# Fitting a minibinder to a bacterial N-acetyltransferase domain

A tryptophan set in a glycine-rich loop marks this site on the target, a bacterial N-acetyltransferase domain-containing protein. The binder has 63 residues and approaches with two helices and their connecting loop. Every structure and binding outcome here is predicted, and none is measured.

Target sequence: MILETERLILRPWELTDAEYLFQYASHPAVGPIAGWSPHTSVKNSREIIENILSAPETYAVVLKELSHPVGSIGLKIGSASNKGIPDTEGEIGYWIGAPFWGQGLIPEASRKIMQHGFEDLGLQRLWCGYFDGNIKSKRVQEKCGFTYHHTANNVSCAIEGLLRTEHITCITRQEWERSH

Starting binder: MKLKDLSKDQKLELWVILFNKRYKEFLEENGISLDEDDWSEEDRKLFEKFFKEFDEFMDKLFS

The two are predicted to dock like this:
Amino acid sequence: MILETERLILRPWELTDAEYLFQYASHPAVGPIAGWSPHTSVKNSREIIENILSAPETYAVVLKELSHPVGSIGLKIGSASNKGIPDTEGEIGYWIGAPFWGQGLIPEASRKIMQHGFEDLGLQRLWCGYFDGNIKSKRVQEKCGFTYHHTANNVSCAIEGLLRTEHITCITRQEWERSH
Amino acid sequence: MKLKDLSKDQKLELWVILFNKRYKEFLEENGISLDEDDWSEEDRKLFEKFFKEFDEFMDKLFS
């Protein structure tokens, strides 16, 4: 599936993206804030494309101006999410390389993925979360219409041995339809 | 204990904690909106400078 916005192409990750993936995902501002370890090499990034980013509904965020990936966004439907949601619901996750902050690109990508999840996939609710202190992601979720649902404590993340507090937000299909 | 002796994961967690605090302070000190859609070109240049300086500071801190 290929989705398009004003500035972005959302497409499946390709193995040839590995160098750009490593360029951005190796920085601590990107992964660690979202709970995963920085990528360690182009080879590591290629393996992550093959094994993780190949999942259904997982997209490279391609900036049209540069014609290469600058981030990632996706939907984890039902059991693909670790939040115990039914198969009629999805969890949105995203990141963008630090040089591209301040341009509204993640809200733009998020609105397209939300439209896809509700209108094309027929999902009934979308979930998102942000770790405590991540005010940038909190604001993105608010701008996209997500509202606070609950806080989870002692959440395991991909950084081994670290537990965090995660604030969970959601938006229902009915809420989406009222504002669109 | 010296900061250079922290494990890789401890260094990453400290990086995140300090960044979250400093980013919030950066926005407040410069009157910059939390909404990145509202950032001017000058706001983006200030952020680029802040980010580079923060990153250099953290590298020095762990050296």

That tryptophan is the target's Trp101. Each candidate alters the binder and is compared with the parent sequence, the best design up to that point.

## The first helix and the loop

What does alanine in place of Val16, in the first helix, do?

Result: Predicted affinity falls sharply. Valine rests against the target's Pro32 and Ile33, whereas the alanine candidate has no reliable bound structure. The lone methyl group probably leaves this hydrophobic patch underfilled.

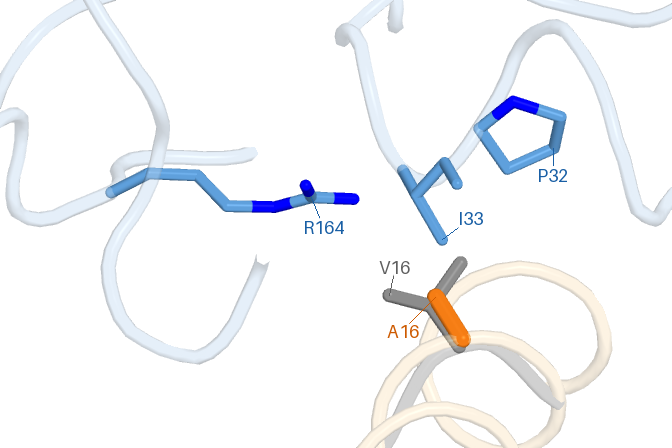
Alanine in place of Val16 near target Pro32, Ile33 and Arg164, with the old side chain gray, the new one orange and target residues blue. Only one of the repeated predictions is pictured each time, with dashes for its possible hydrogen bonds; only those that persist from model to model count as bonds in the text.

How does the loop respond to proline in place of Asp35?

Result: The candidate ranks lower. Aspartate forms a salt bridge with target Arg139, while proline only leans on target Lys143, and its loop neighbors lose some packing. Both the missing charge and a stiffer backbone could contribute.

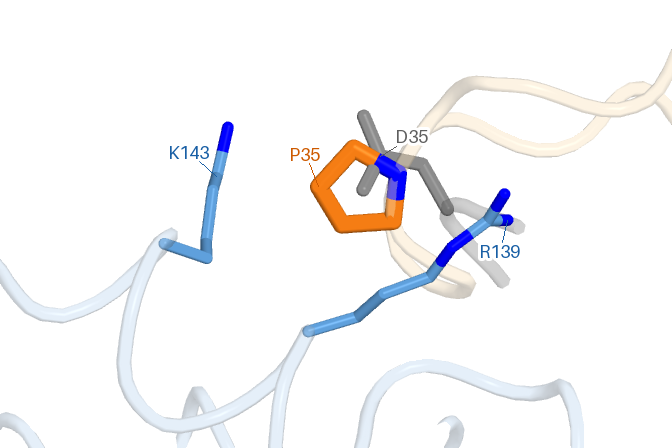
Proline in place of Asp35, with target Arg139 and Lys143.

What follows from histidine in place of Phe19, in the first helix?

Result: Computed binding goes down. Phenylalanine lies against the target's Ile33 and Trp101, but histidine only grazes Trp101 and Lys136. A smaller, more polar ring seems a poorer match for these nonpolar surfaces.

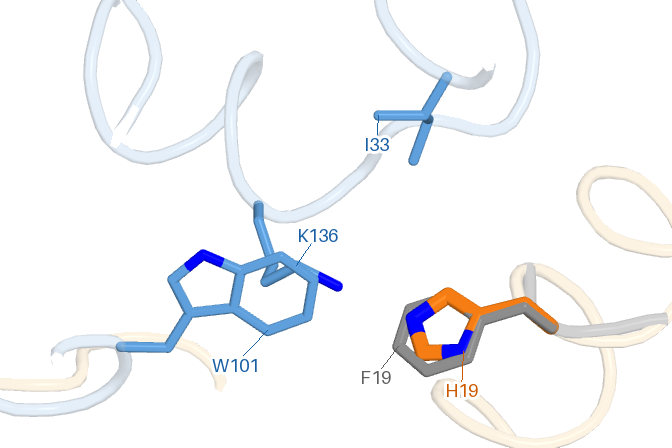
Histidine in place of Phe19, with target Ile33, Trp101 and Lys136.

How do phenylalanine in place of Leu12, arginine in place of Glu13 and tyrosine in place of Leu34 fare together?

Result: The combination is predicted to be severely damaging, and no dependable complex emerges. In the parent, Leu12 meets target Pro38, Glu13 pairs with target Arg164, and Leu34 covers target Ile135 and Arg139. Added bulk or charge repulsion could be responsible, but the effects cannot be separated.

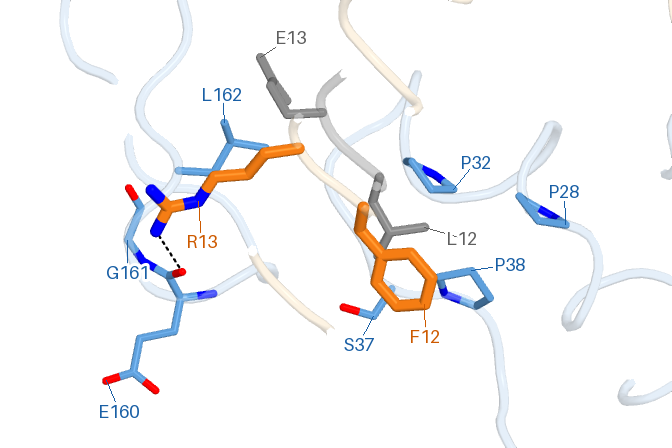
Phenylalanine in place of Leu12 and arginine in place of Glu13, with target residues including Pro38 and Leu162.

What about methionine in place of Glu13, on its own?

Result: Predicted affinity holds about steady, and the parent sequence stays. Methionine gives up the salt bridge to target Arg164 but still lies against target Leu162, suggesting that this charge pair is dispensable.

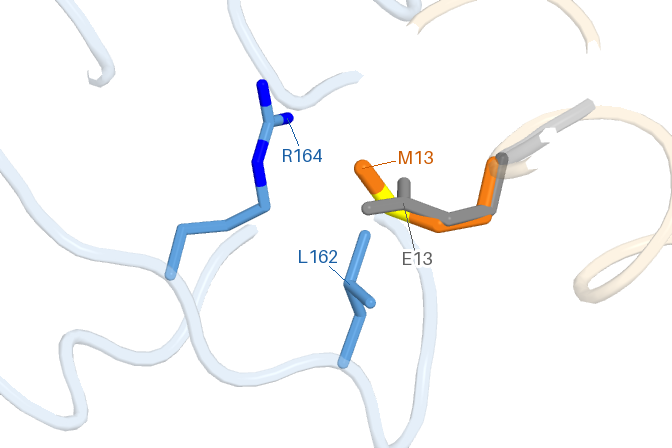
Methionine in place of Glu13, with target Leu162 and Arg164.

What happens with aspartate in place of Glu36, in the loop?

Result: Computed binding goes up, and this becomes the parent sequence. Glutamate touches the target's Trp101, Gly102 and Lys136. Aspartate leaves Trp101 but keeps the hydrogen bond to the Gly102 backbone, adding a salt bridge to Lys136 and a backbone hydrogen bond with target Gln103. The shorter acid may let the two loops settle closer together.

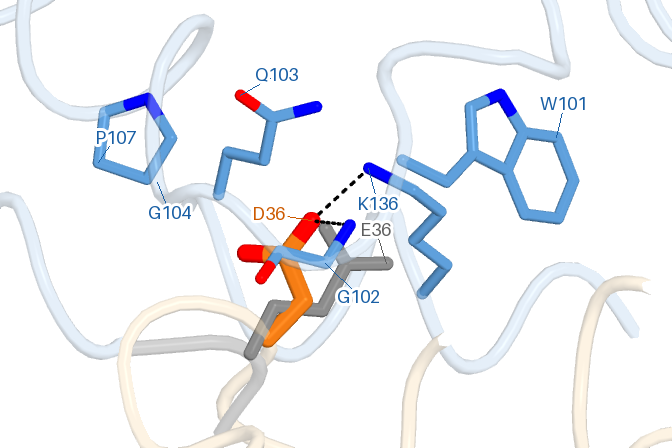
Aspartate in place of Glu36, with the target's Trp101 to Gly104, Pro107 and Lys136.

## The second helix

How does leucine in place of Phe51 compare?

Result: It ranks higher and is carried forward. Phenylalanine spans the target's His27, Ala29 and Ala98, while leucine touches only His27. Fewer contacts do not explain a gain, though a smaller side chain might let the helix seat more comfortably.

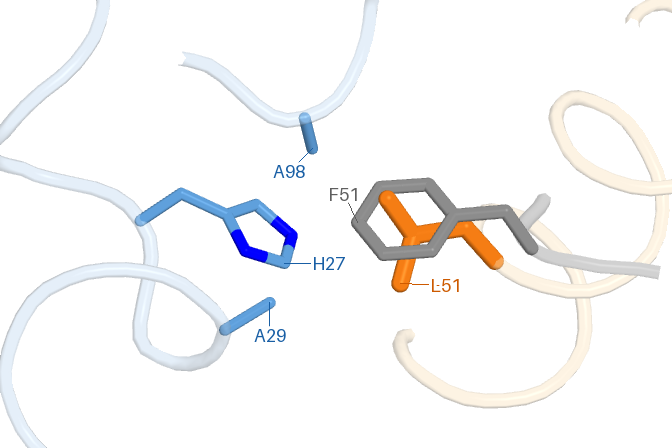
Leucine in place of Phe51, with target His27, Ala29 and Ala98.

What is the effect of phenylalanine in place of Arg44?

Result: The substitution is computed to be unfavorable. Arginine lies along target Gln103, whereas the ring turns to target Pro99. This edge of the interface may suit a flexible polar side chain better than a rigid hydrophobic one.

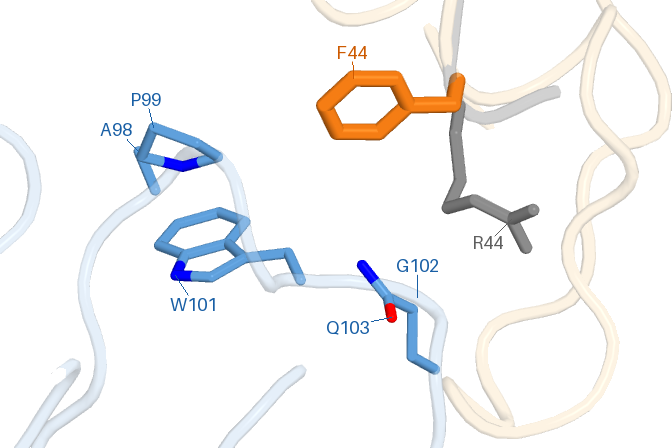
Phenylalanine in place of Arg44, with target residues including Pro99 and Gln103.

## Back along the first helix and the loop

What comes of leucine in place of Val16?

Result: Predicted affinity falls. Leucine still reaches the target's Pro32 and Ile33, but the binder's Phe19, Asn20 and Lys24 lose their respective contacts with target Ile33, Gly133 and Ile135. The longer side chain may nudge the helix out of position. Taken with alanine, this suggests a space that fits valine closely.

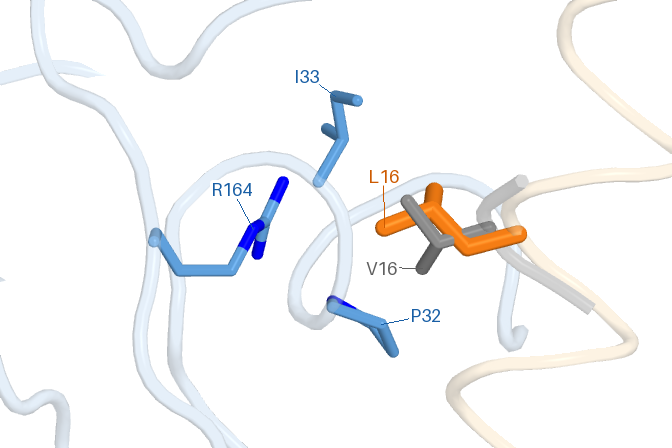
Leucine in place of Val16, with target Pro32, Ile33 and Arg164.

Does isoleucine in place of Leu34 make a difference?

Result: Computed binding is essentially unchanged, and leucine stays. Both isomers cover the target's Ile135 and Arg139, so the branching pattern appears to matter little.

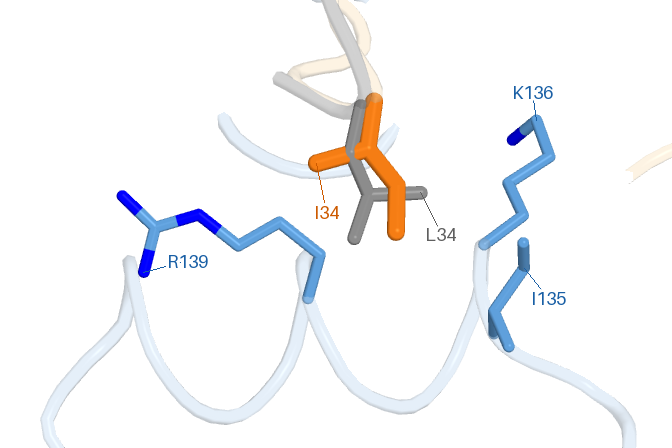
Isoleucine in place of Leu34, with target Ile135, Lys136 and Arg139.

And glutamate in place of Asp37?

Result: The candidate ranks about level with the parent, which is retained. Glutamate preserves the salt bridge to target Lys143, adds one to target Arg111 and touches target Gly104. The extra contacts bring no predicted gain, perhaps because water competes for surface charges.

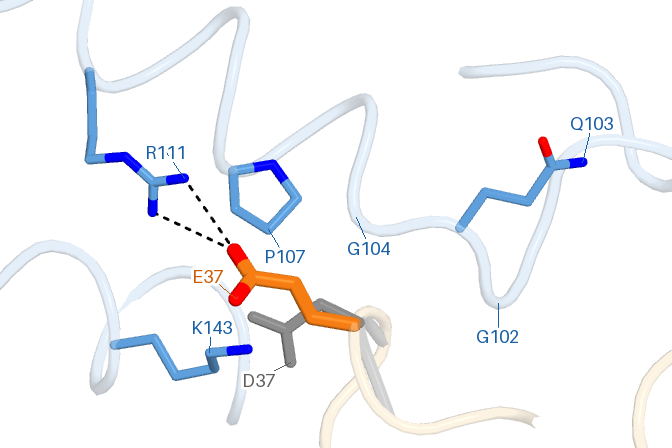
Glutamate in place of Asp37, with target residues including Gly104, Arg111 and Lys143.

## Around the target's Trp101 loop

What happens with tryptophan in place of Asp35, alanine in place of Trp39 and tryptophan in place of Phe47?

Result: Computed binding goes down steeply, leaving no trustworthy docked structure. In the parent, Asp35 pairs with the target's Arg139 and Lys143, while Trp39 and Phe47 both press on target Trp101. Charge pairing and aromatic packing change at once, so no single cause can be assigned.

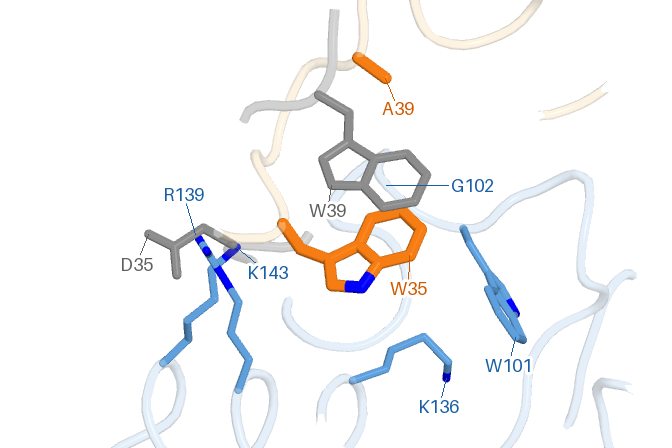
Tryptophan in place of Asp35 and alanine in place of Trp39, with target residues including Trp101, Arg139 and Lys143.

Where do glutamine in place of Leu12, leucine in place of Phe47 and tyrosine in place of Leu51 lead?

Result: This candidate ranks far lower, and its placement on the target is uncertain. The parent's side chains meet target Pro38, Trp101 and His27, respectively. Added polarity, a lost ring or extra bulk might each disturb that packing.

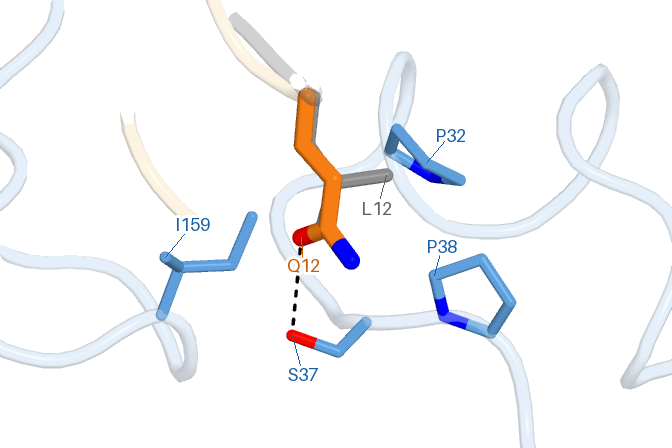
Glutamine in place of Leu12, with target Pro32, Ser37, Pro38 and Ile159.

How does glutamine in place of Arg44 perform?

Result: It is predicted to be tolerated, without displacing the parent. Glutamine trades arginine's packing on target Gln103 for glancing contact with the target's Trp101 to Gln103. Phenylalanine's penalty therefore probably reflects the ring itself more than the loss of arginine.

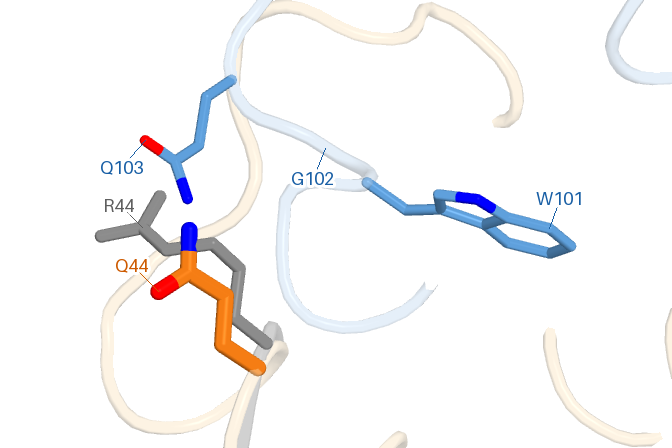
Glutamine in place of Arg44, with target Trp101, Gly102 and Gln103.

What does glutamate in place of Asp36 do in the present parent?

Result: Predicted affinity hardly moves, and aspartate stays. Glutamate loses the backbone hydrogen bonds to the target's Gln103 and Gly104, but regains Trp101 and keeps both the Gly102 hydrogen bond and the Lys136 salt bridge. Aspartate's earlier advantage thus looks uncertain, or dependent on the rest of the binder.

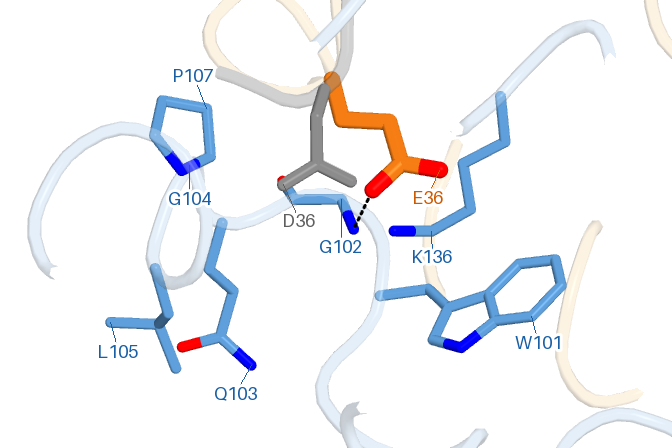
Glutamate in place of Asp36, with target residues including Trp101, Gly102 and Lys136.

What results from arginine in place of Asn20, serine in place of Asp35 and asparagine in place of Asp36?

Result: The set is computed to be strongly unfavorable. Asparagine at position 20 sits against target Gly133, which arginine merely brushes. Ser35 forms no salt bridges with target Arg139 or Lys143, and Asn36 makes no lasting target contact. Removing acids from beside a basic patch is a plausible cause, though Arg20 may contribute.

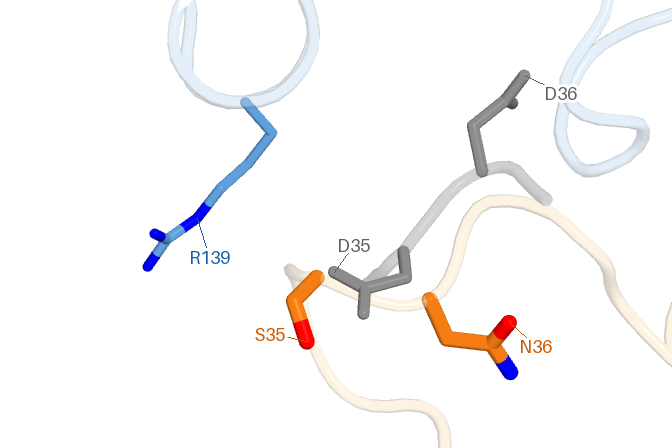
Asparagine in place of Asp36 and serine in place of Asp35 near target Arg139, with the old binder overlaid on the new pose.

## The length of the first helix

What about asparagine in place of Asp9, tyrosine in place of Trp15 and proline in place of Lys24?

Result: Computed binding goes up, and all three are kept. Asn9 stays against target Ile159 and replaces a like-charge encounter with target Glu160 by a hydrogen bond to its backbone. Tyr15 retains tryptophan's contacts with target Pro28 and Ala29 but drops His27 and Ile33. Pro24 touches target Ile135, as lysine does. Relieved repulsion may help, but no substitution is tested alone.

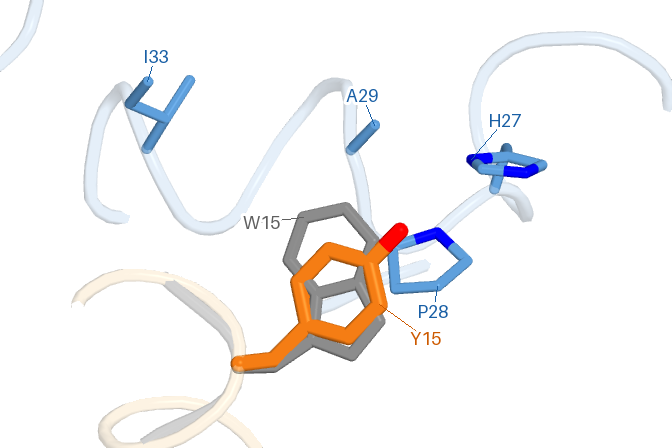
Tyrosine in place of Trp15, with target His27, Pro28, Ala29 and Ile33.

## What the target wants

That last candidate is the best overall. It carries Asn9, Tyr15, Pro24, Asp36 and Leu51, ranks far higher than the start and has a confidently predicted interface.

Final binder: MKLKDLSKNQKLELYVILFNKRYPEFLEENGISLDDDDWSEEDRKLFEKFLKEFDEFMDKLFS

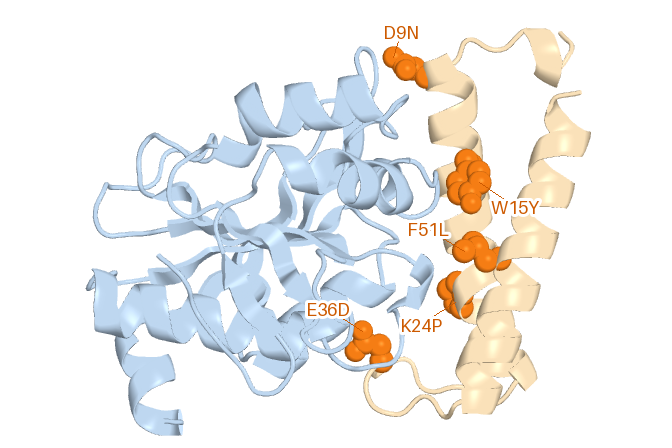
The final complex, with the target pale blue, the binder pale orange and side chains that differ from the start as orange spheres.

The predictions favor closely fitted hydrophobic side chains: valine at binder position 16 against target Pro32 and Ile33, phenylalanine at 19 beside target Trp101, and leucine at 51 against target His27. The binder's Leu12, Trp39 and Phe47 seem worth keeping, although they are changed only in combinations. The same caution applies to Asn9, Tyr15 and Pro24.

They also favor an acidic loop, with positions 35, 36 and 37 facing the target's Arg139, Lys136 and Lys143. Aspartate or glutamate can serve at 36 and 37. There is further latitude for methionine at 13, isoleucine at 34 and glutamine at 44.

The models argue against shrinking or enlarging Val16, placing histidine at 19 or phenylalanine at 44, and stripping the loop of its negative charge.